Target, the ATPase of an ABC-type system associated with Fe-S cluster assembly: MSAILEIQSLHANVGDKQILRGVNLTIGAGEVHAIMGPNGSGKSTLSNVILGHPKYTITSGDILFRGESILKLSTDERARLGLFLSFQYPTALPGVTIGNFLKSILKAHRGKDVPVKEFKQELKTAMDLLEVPQSFIGRYVNDGFSGGEKKRAEILQMNLLKPVLSILDETDSGLDIDALRIVSEGINANRNPERSILLITHYQRMLNYIVPDFVHVFADGRILETGGKDLSLKLEEVGYDWILEREGVK

Starting design, an 89-residue minibinder: RDALDAYIYFADRDPETGQIWFRLGLEMDVDDDGKDDHVSADVKYTGDKATIKAKRGDREATVDVDLPPTSPDSVDLAAIVAAVKKALR

The binder's first strand lies across the site. Its Tyr7 sits against the target's helical Phe101, Ile105 and Ala108, Tyr9 against Thr75, Asp76 and Ala79, and Phe10 and Asp12 by the loop from His53 to Lys55. Binder residues 73 to 75 follow another target loop, from Tyr89 to Pro94. All structures and binding effects here are model predictions, so experiments could disagree.

The first mutant combines A6Q, I8H, P72Y and S74D. Ile8 rests on the target's Leu93 and Ser74 on its Ala92 and Pro94, while Ala6 and Pro72 only graze the surface. Within the binder, these swaps decrease predicted affinity. No reliable pose emerges. Putting polar groups against nonpolar residues may be the problem, but the swaps can't be separated.

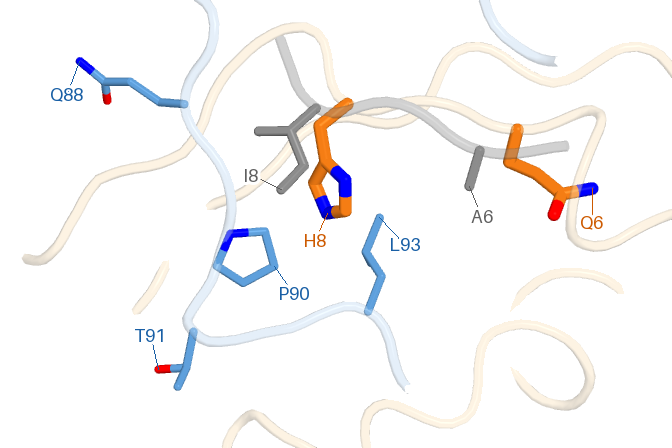
I8H and A6Q near target Gln88, Pro90, Thr91 and Leu93, with old side chains gray, new ones orange and target residues blue. Dashes in these pictures mark polar contacts in a single prediction; the text goes by what most predictions agree on, which may be fewer bonds.

Next come R23N and V75I. Arg23, on strand 2, skims the target's Thr75 and Asp76, and Val75 meets its Thr91 and bonds backbone to backbone with Ala92. With both swaps, the binder is predicted to bind far more tightly, and this becomes the parent. Asn23 nestles against Thr75 and hydrogen-bonds to Asp76's side chain and backbone. Ile75 has no lasting contact, so the short amide's fit is the likelier explanation.

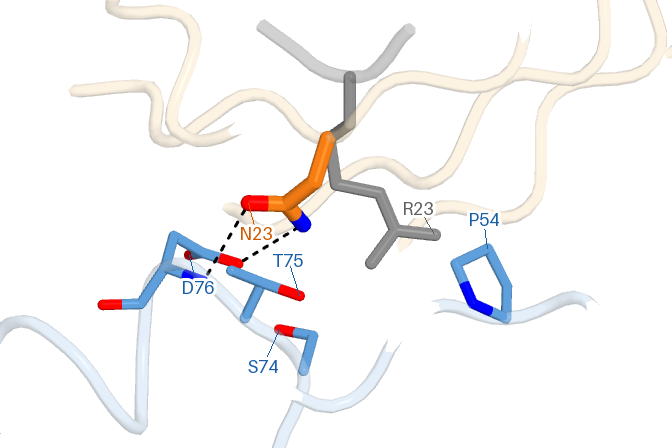
R23N beside target Ser74, Thr75 and Asp76.

Y9V and A11Q both alter strand 1, where Tyr9 now covers the target's Asp76, Ala79 and Ile105, and Ala11 just brushes Gln88. Against the target, they make for an essentially unchanged binder in the model, so the parent stays. Val9 reaches only Thr75 and Asp76, while Gln11 hydrogen-bonds to Thr91 and the Tyr89 backbone. A loss and a gain may be cancelling.

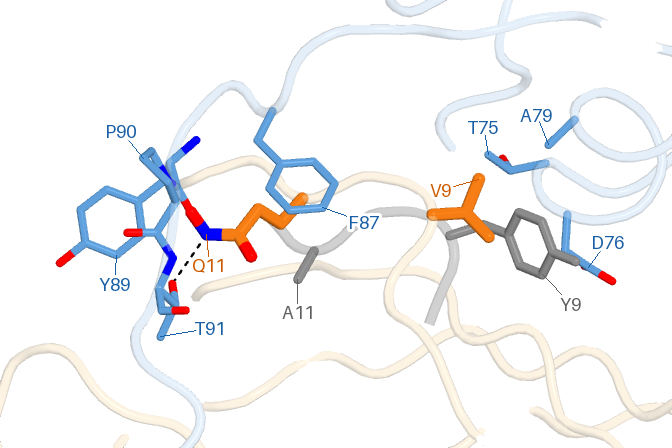
Y9V and A11Q with target Thr75, Asp76, Ala79, Tyr89 and Thr91.

L4I and D73T are loop swaps. Leu4 has no persistent contact in this parent, and Asp73 only grazes the target's Thr91. The change is about neutral for predicted binding and isn't kept. Neither new side chain engages the target any further, which probably explains it.

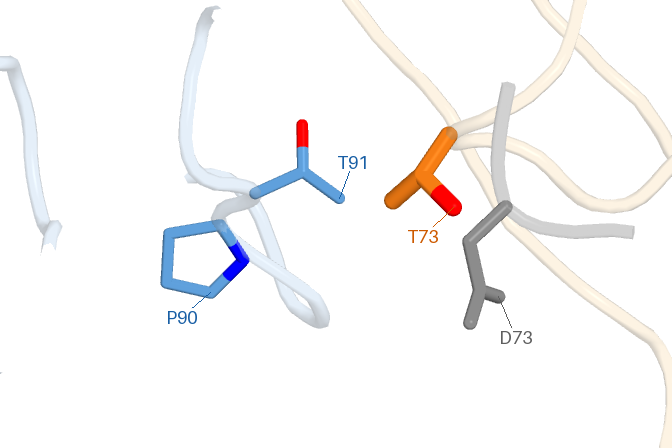
D73T near target Pro90 and Thr91.

D12W and K55D replace two charged binder residues. Asp12 hydrogen-bonds to the target's His53 and forms a salt bridge with the target's Lys55. The binder's own Lys55 pairs with Glu77 and bonds to the Lys72 backbone. Edited this way, the binder is expected to bind much less strongly. Trp12 lies against His53 and Lys55 without those polar bonds, and Asp55 loses contact. Giving up both charge pairs is the likely cost.

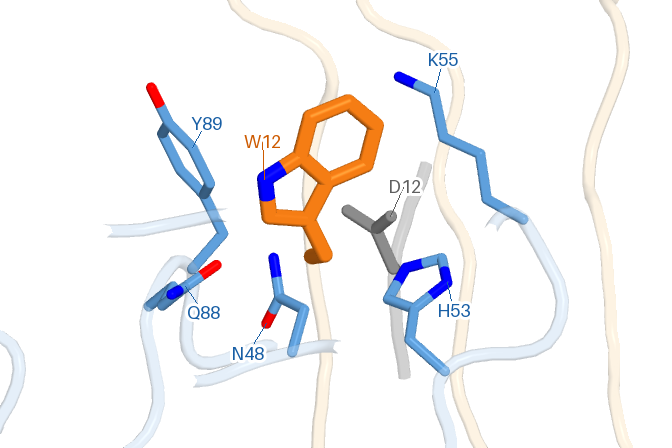
D12W with target Asn48, His53 and Lys55.

Then there's N23D with V39F. Asn23 holds the target's Asp76, which Val39 hardly reaches. Within the binder, these swaps lower computed affinity. Asp23 keeps the bond to Asp76's backbone but loses the one to its side chain, and Phe39 stays peripheral. Aspartate is shaped like asparagine, but here it puts negative charges together, so repulsion is a reasonable inference.

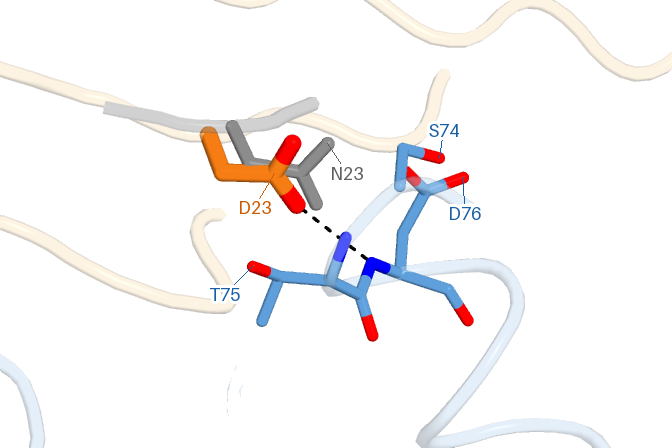
N23D next to target Thr75 and Asp76.

Y7T, Y9W, F10W and E27K go in together. Tyr7 and Tyr9 flank the target's Ile105, Phe10 contacts Leu51, His53, Pro54 and Thr75, and Glu27 pairs with Arg80. With these swaps, the binder appears in the model to bind far less tightly. Trp9 spreads onto Arg80 and Ala108, but Thr7 gives up Ser104, and Trp10 loses Leu51 while hydrogen-bonding to Thr75. The salt bridges from Glu27 and Asp12 also go, and the larger rings evidently don't compensate.

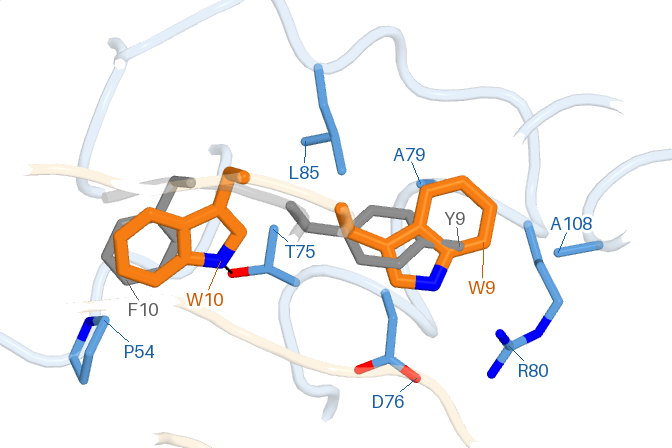
Y9W and F10W with target Pro54, Thr75, Asp76, Ala79, Arg80 and Ala108.

Another mutant carries I8L, F10R, G25V and K55R. Ile8 leans on the target's Phe87, Phe10 occupies the patch by Leu51, Gly25 skims Asp76, and binder Lys55 pairs with Glu77. Against the target, this makes for a worse predicted binder. Arg10 hydrogen-bonds to Asn48, Gln88 and the Ser86 backbone but leaves His53, Pro54 and Thr75. Leu8 loosens from Phe87, Val25 meets Asp76, and Arg55 keeps its salt bridge. The new polar bonds may not repay the lost packing.

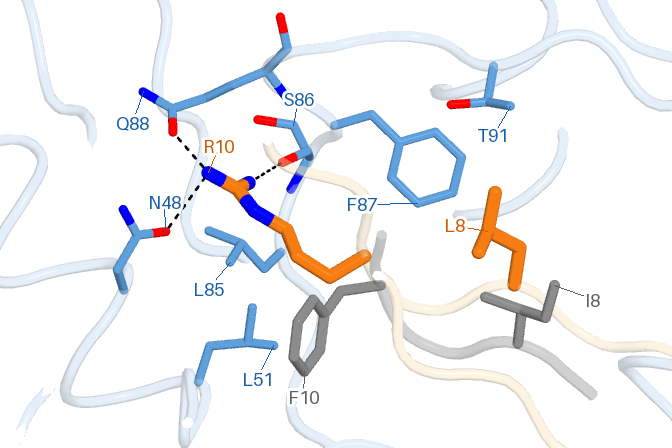
F10R and I8L among target Asn48, Leu51, Ser86, Phe87 and Gln88.

F10M and H38F take on that same Phe10 and strand 3's His38, which hydrogen-bonds to the target's Asp76 and rests against Arg80. The change is roughly neutral for modelled binding, and the parent stands. Met10 keeps Leu51, His53 and Pro54, suggesting a flexible nonpolar chain can stand in for the ring. Phe38 keeps Arg80, though both it and Asn23 lose bonds to Asp76, perhaps offset by new salt bridges elsewhere.

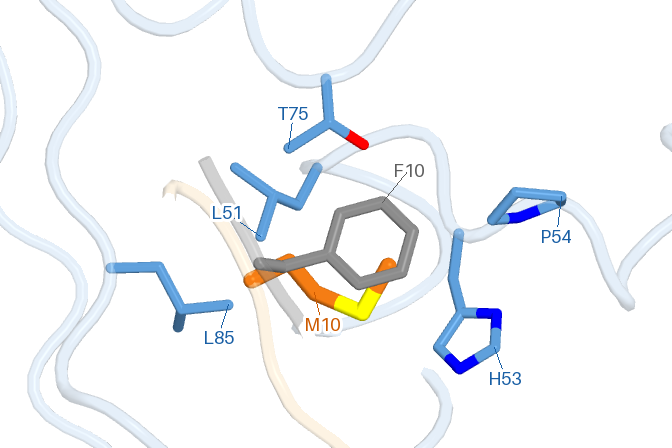
F10M with target Leu51, His53, Pro54 and Thr75.

Now take Y9S, N23A, H38W and K55D. Tyr9, Asn23 and His38 all touch the target's Asp76, and binder Lys55 pairs with neighboring Glu77. With these edits, the binder is expected to bind much less strongly. The model can't place it with confidence, plausibly because so much of its hold on this acidic helix goes at once.

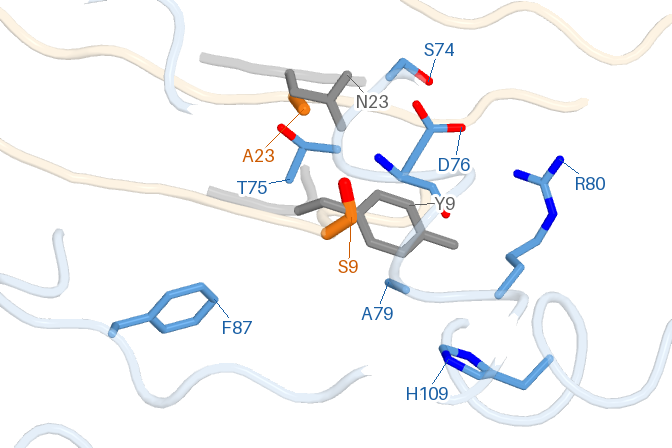
Y9S and N23A near target Thr75, Asp76, Ala79 and Arg80.

Y7E and F10V replace rings that cover the target's Ser104, Ile105 and Ala108, and its Leu51 patch, respectively. Within the binder, the pair decreases predicted affinity. Glu7 keeps Ile105 and hydrogen-bonds to His109, but Val10 makes no consistent contact. Valine is probably too short, so being hydrophobic isn't enough here.

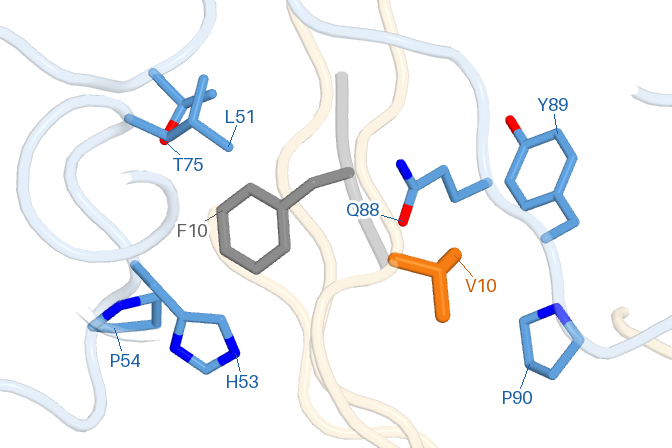
F10V facing target Leu51, His53, Pro54 and Thr75.

Y7Q, N23V, H38N and D42E span three strands. Tyr7 lies on the target's Ile105 helix, Asn23 and His38 bond to Asp76, and Asp42 touches Pro54. With this set, the binder is predicted to bind far less tightly. There's no trustworthy pose to inspect, but glutamine lacks the ring's broad face and valine's side chain can't hydrogen-bond, so both are suspects.

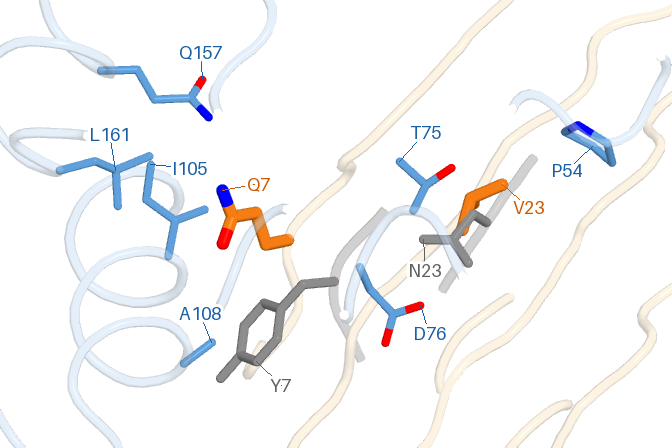
Y7Q and N23V with target Thr75, Asp76, Ile105 and Ala108.

D5N and R13Y sit toward opposite ends of strand 1. Asp5 forms a salt bridge with the target's Lys107, while Arg13 has no stable partner in this parent. Against the target, they make for a better predicted binder, which becomes the parent. Tyr13 settles against Tyr89, as does binder Pro72, and Ile8 picks up Phe101. Asn5 merely brushes Ser104, so the new aromatic contact is the more plausible contributor.

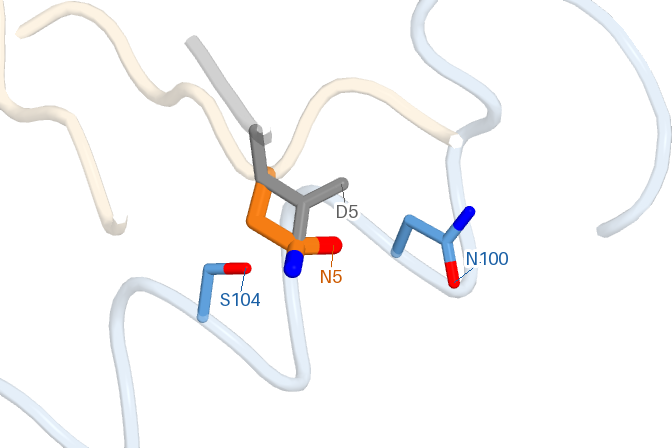
D5N near target Asn100 and Ser104, with the old binder laid onto the new pose.

F10M, Y13R, E27D and S74V follow. Phe10 now touches the target's Leu51 and His53, Tyr13 its Tyr89, and Glu27 very little, while binder Ser74 makes a backbone hydrogen bond with Thr91. The change hurts predicted binding. Met10 adds Asn48, Asp27 pairs with Arg80 and Val74 meets Pro94, but Arg13 lets go of Tyr89. The pose shifts and Ile8 loses Phe87 and Phe101, so lost aromatic contacts may outweigh the additions.

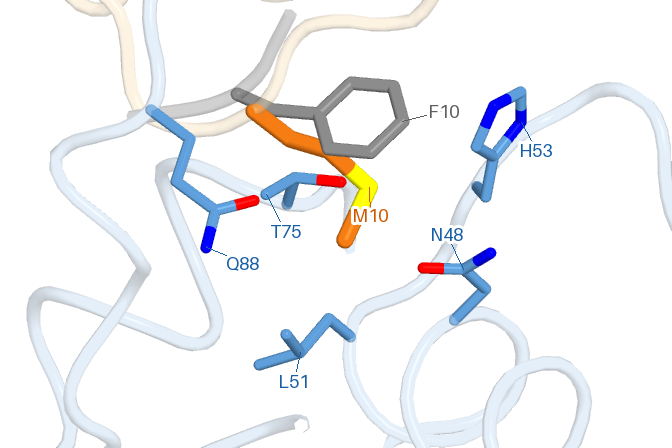
F10M with target Asn48, Leu51 and His53.

F10M and S74V return, this time with A41V and L77I. Phe10 and Ser74 start as just described, Ala41 is off the interface, and binder Leu77, in helix 1, skims the target's Leu93, Pro94 and Val96. Edited this way, the binder is expected to bind more strongly, and it takes over as parent. Met10 contacts Leu51, His53 and Thr75, Val74 covers Ala92 and Pro94, Ile77 reaches Leu93 and Val96, and Val41 stays clear. Better nonpolar coverage of that loop is a likely reason. Since F10M and S74V also appear in the previous mutant, the accompanying swaps evidently matter.

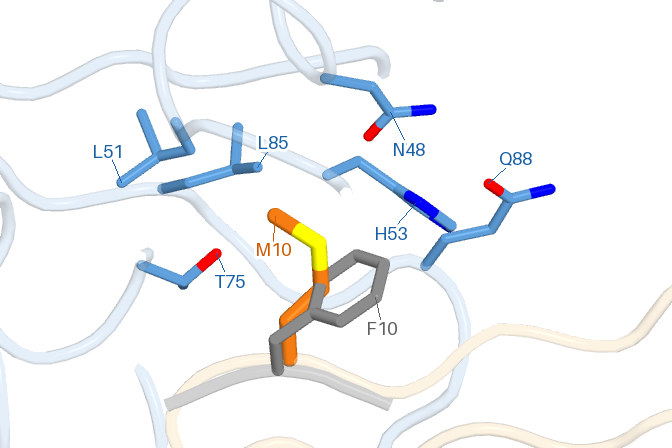
F10M beside target Leu51, His53 and Thr75.

A6G, Y9L, D12R and F22Y come next. Ala6 grazes the target's Phe101, Tyr9 spans Asp76, Ala79 and Ile105 and hydrogen-bonds to His109, Asp12 holds His53 and Lys55, and Phe22 rests on Thr91. Within the binder, these swaps reduce modelled affinity. The pose moves, with Leu9 going to Leu93 and Arg12 bonding to Asn48, Gln88 and the Ser86 backbone. Gly6 stays marginal and Tyr22 keeps Thr91. Losing the Lys55 salt bridge and both Tyr7's and Tyr9's hold on Ile105 probably contributes.

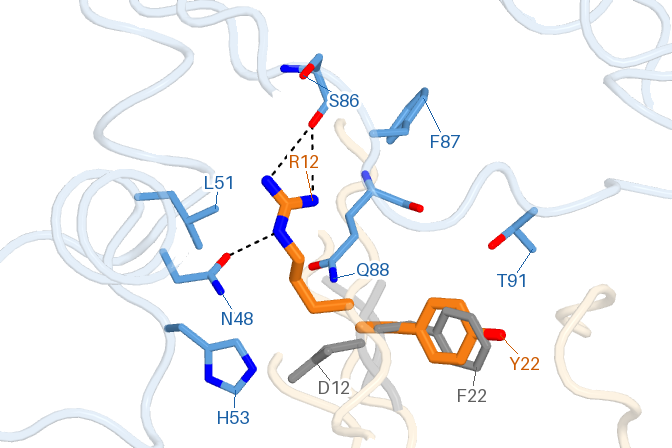
D12R and F22Y with target Asn48, His53, Ser86, Gln88 and Thr91.

In the L4I and A11S mutant, the outgoing Leu4 now lies on the target's Gly95 and Val96, and Ala11 brushes Tyr89 and Thr91. With these swaps, the binder is predicted to bind less tightly, so the parent stays. Ile4 keeps only Val96, while Ser11 hydrogen-bonds to Thr91 and the Tyr89 backbone. L4I was tolerated earlier, when Leu4 had no contact to lose, but the contacts don't clearly explain this drop.

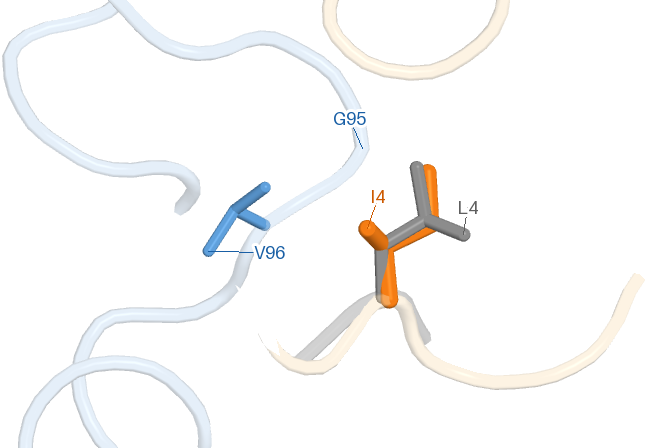
L4I next to target Gly95 and Val96.

The best design overall is predicted to bind far better than the start, with a confidently modelled interface. It carries D5N, F10M, R13Y, R23N, A41V, S74V, V75I and L77I: RDALNAYIYMADYDPETGQIWFNLGLEMDVDDDGKDDHVSVDVKYTGDKATIKAKRGDREATVDVDLPPTSPDVIDIAAIVAAVKKALR

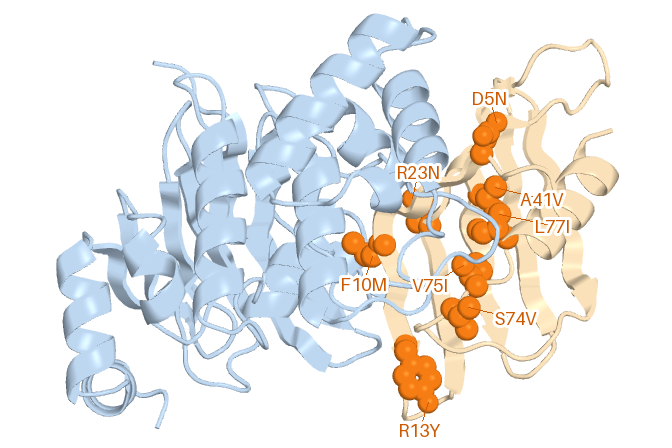
The final complex, target pale blue and binder pale orange, with side chains that differ from the start as orange spheres.

So what does this target want? The predictions favor nonpolar coverage held in place by well-matched polar groups, though every swap was tested in company. On the binder, they favor a small neutral amide at 23 for the target's Asp76, and aspartate at 12 for its His53 and Lys55. They favor tyrosine at 7 and 9 along the Ile105 helix, although valine at 9 was tolerated alongside A11Q, and tyrosine at 13 against Tyr89. Position 8 suits isoleucine against Phe87 and Phe101, and 10 suits phenylalanine or methionine by Leu51. Leu4, Val74, Ile75 and Ile77 line the target loop from Thr91 to Val96, with backbone hydrogen bonds to Ala92.

The predictions disfavor an acid at binder position 23 or 55, facing the target's Asp76 and Glu77, as well as smaller polar residues at 7, tryptophan or arginine at 10 or 12, and valine at 10. Mutants that gain hydrogen bonds while giving up packing generally do no better in the model.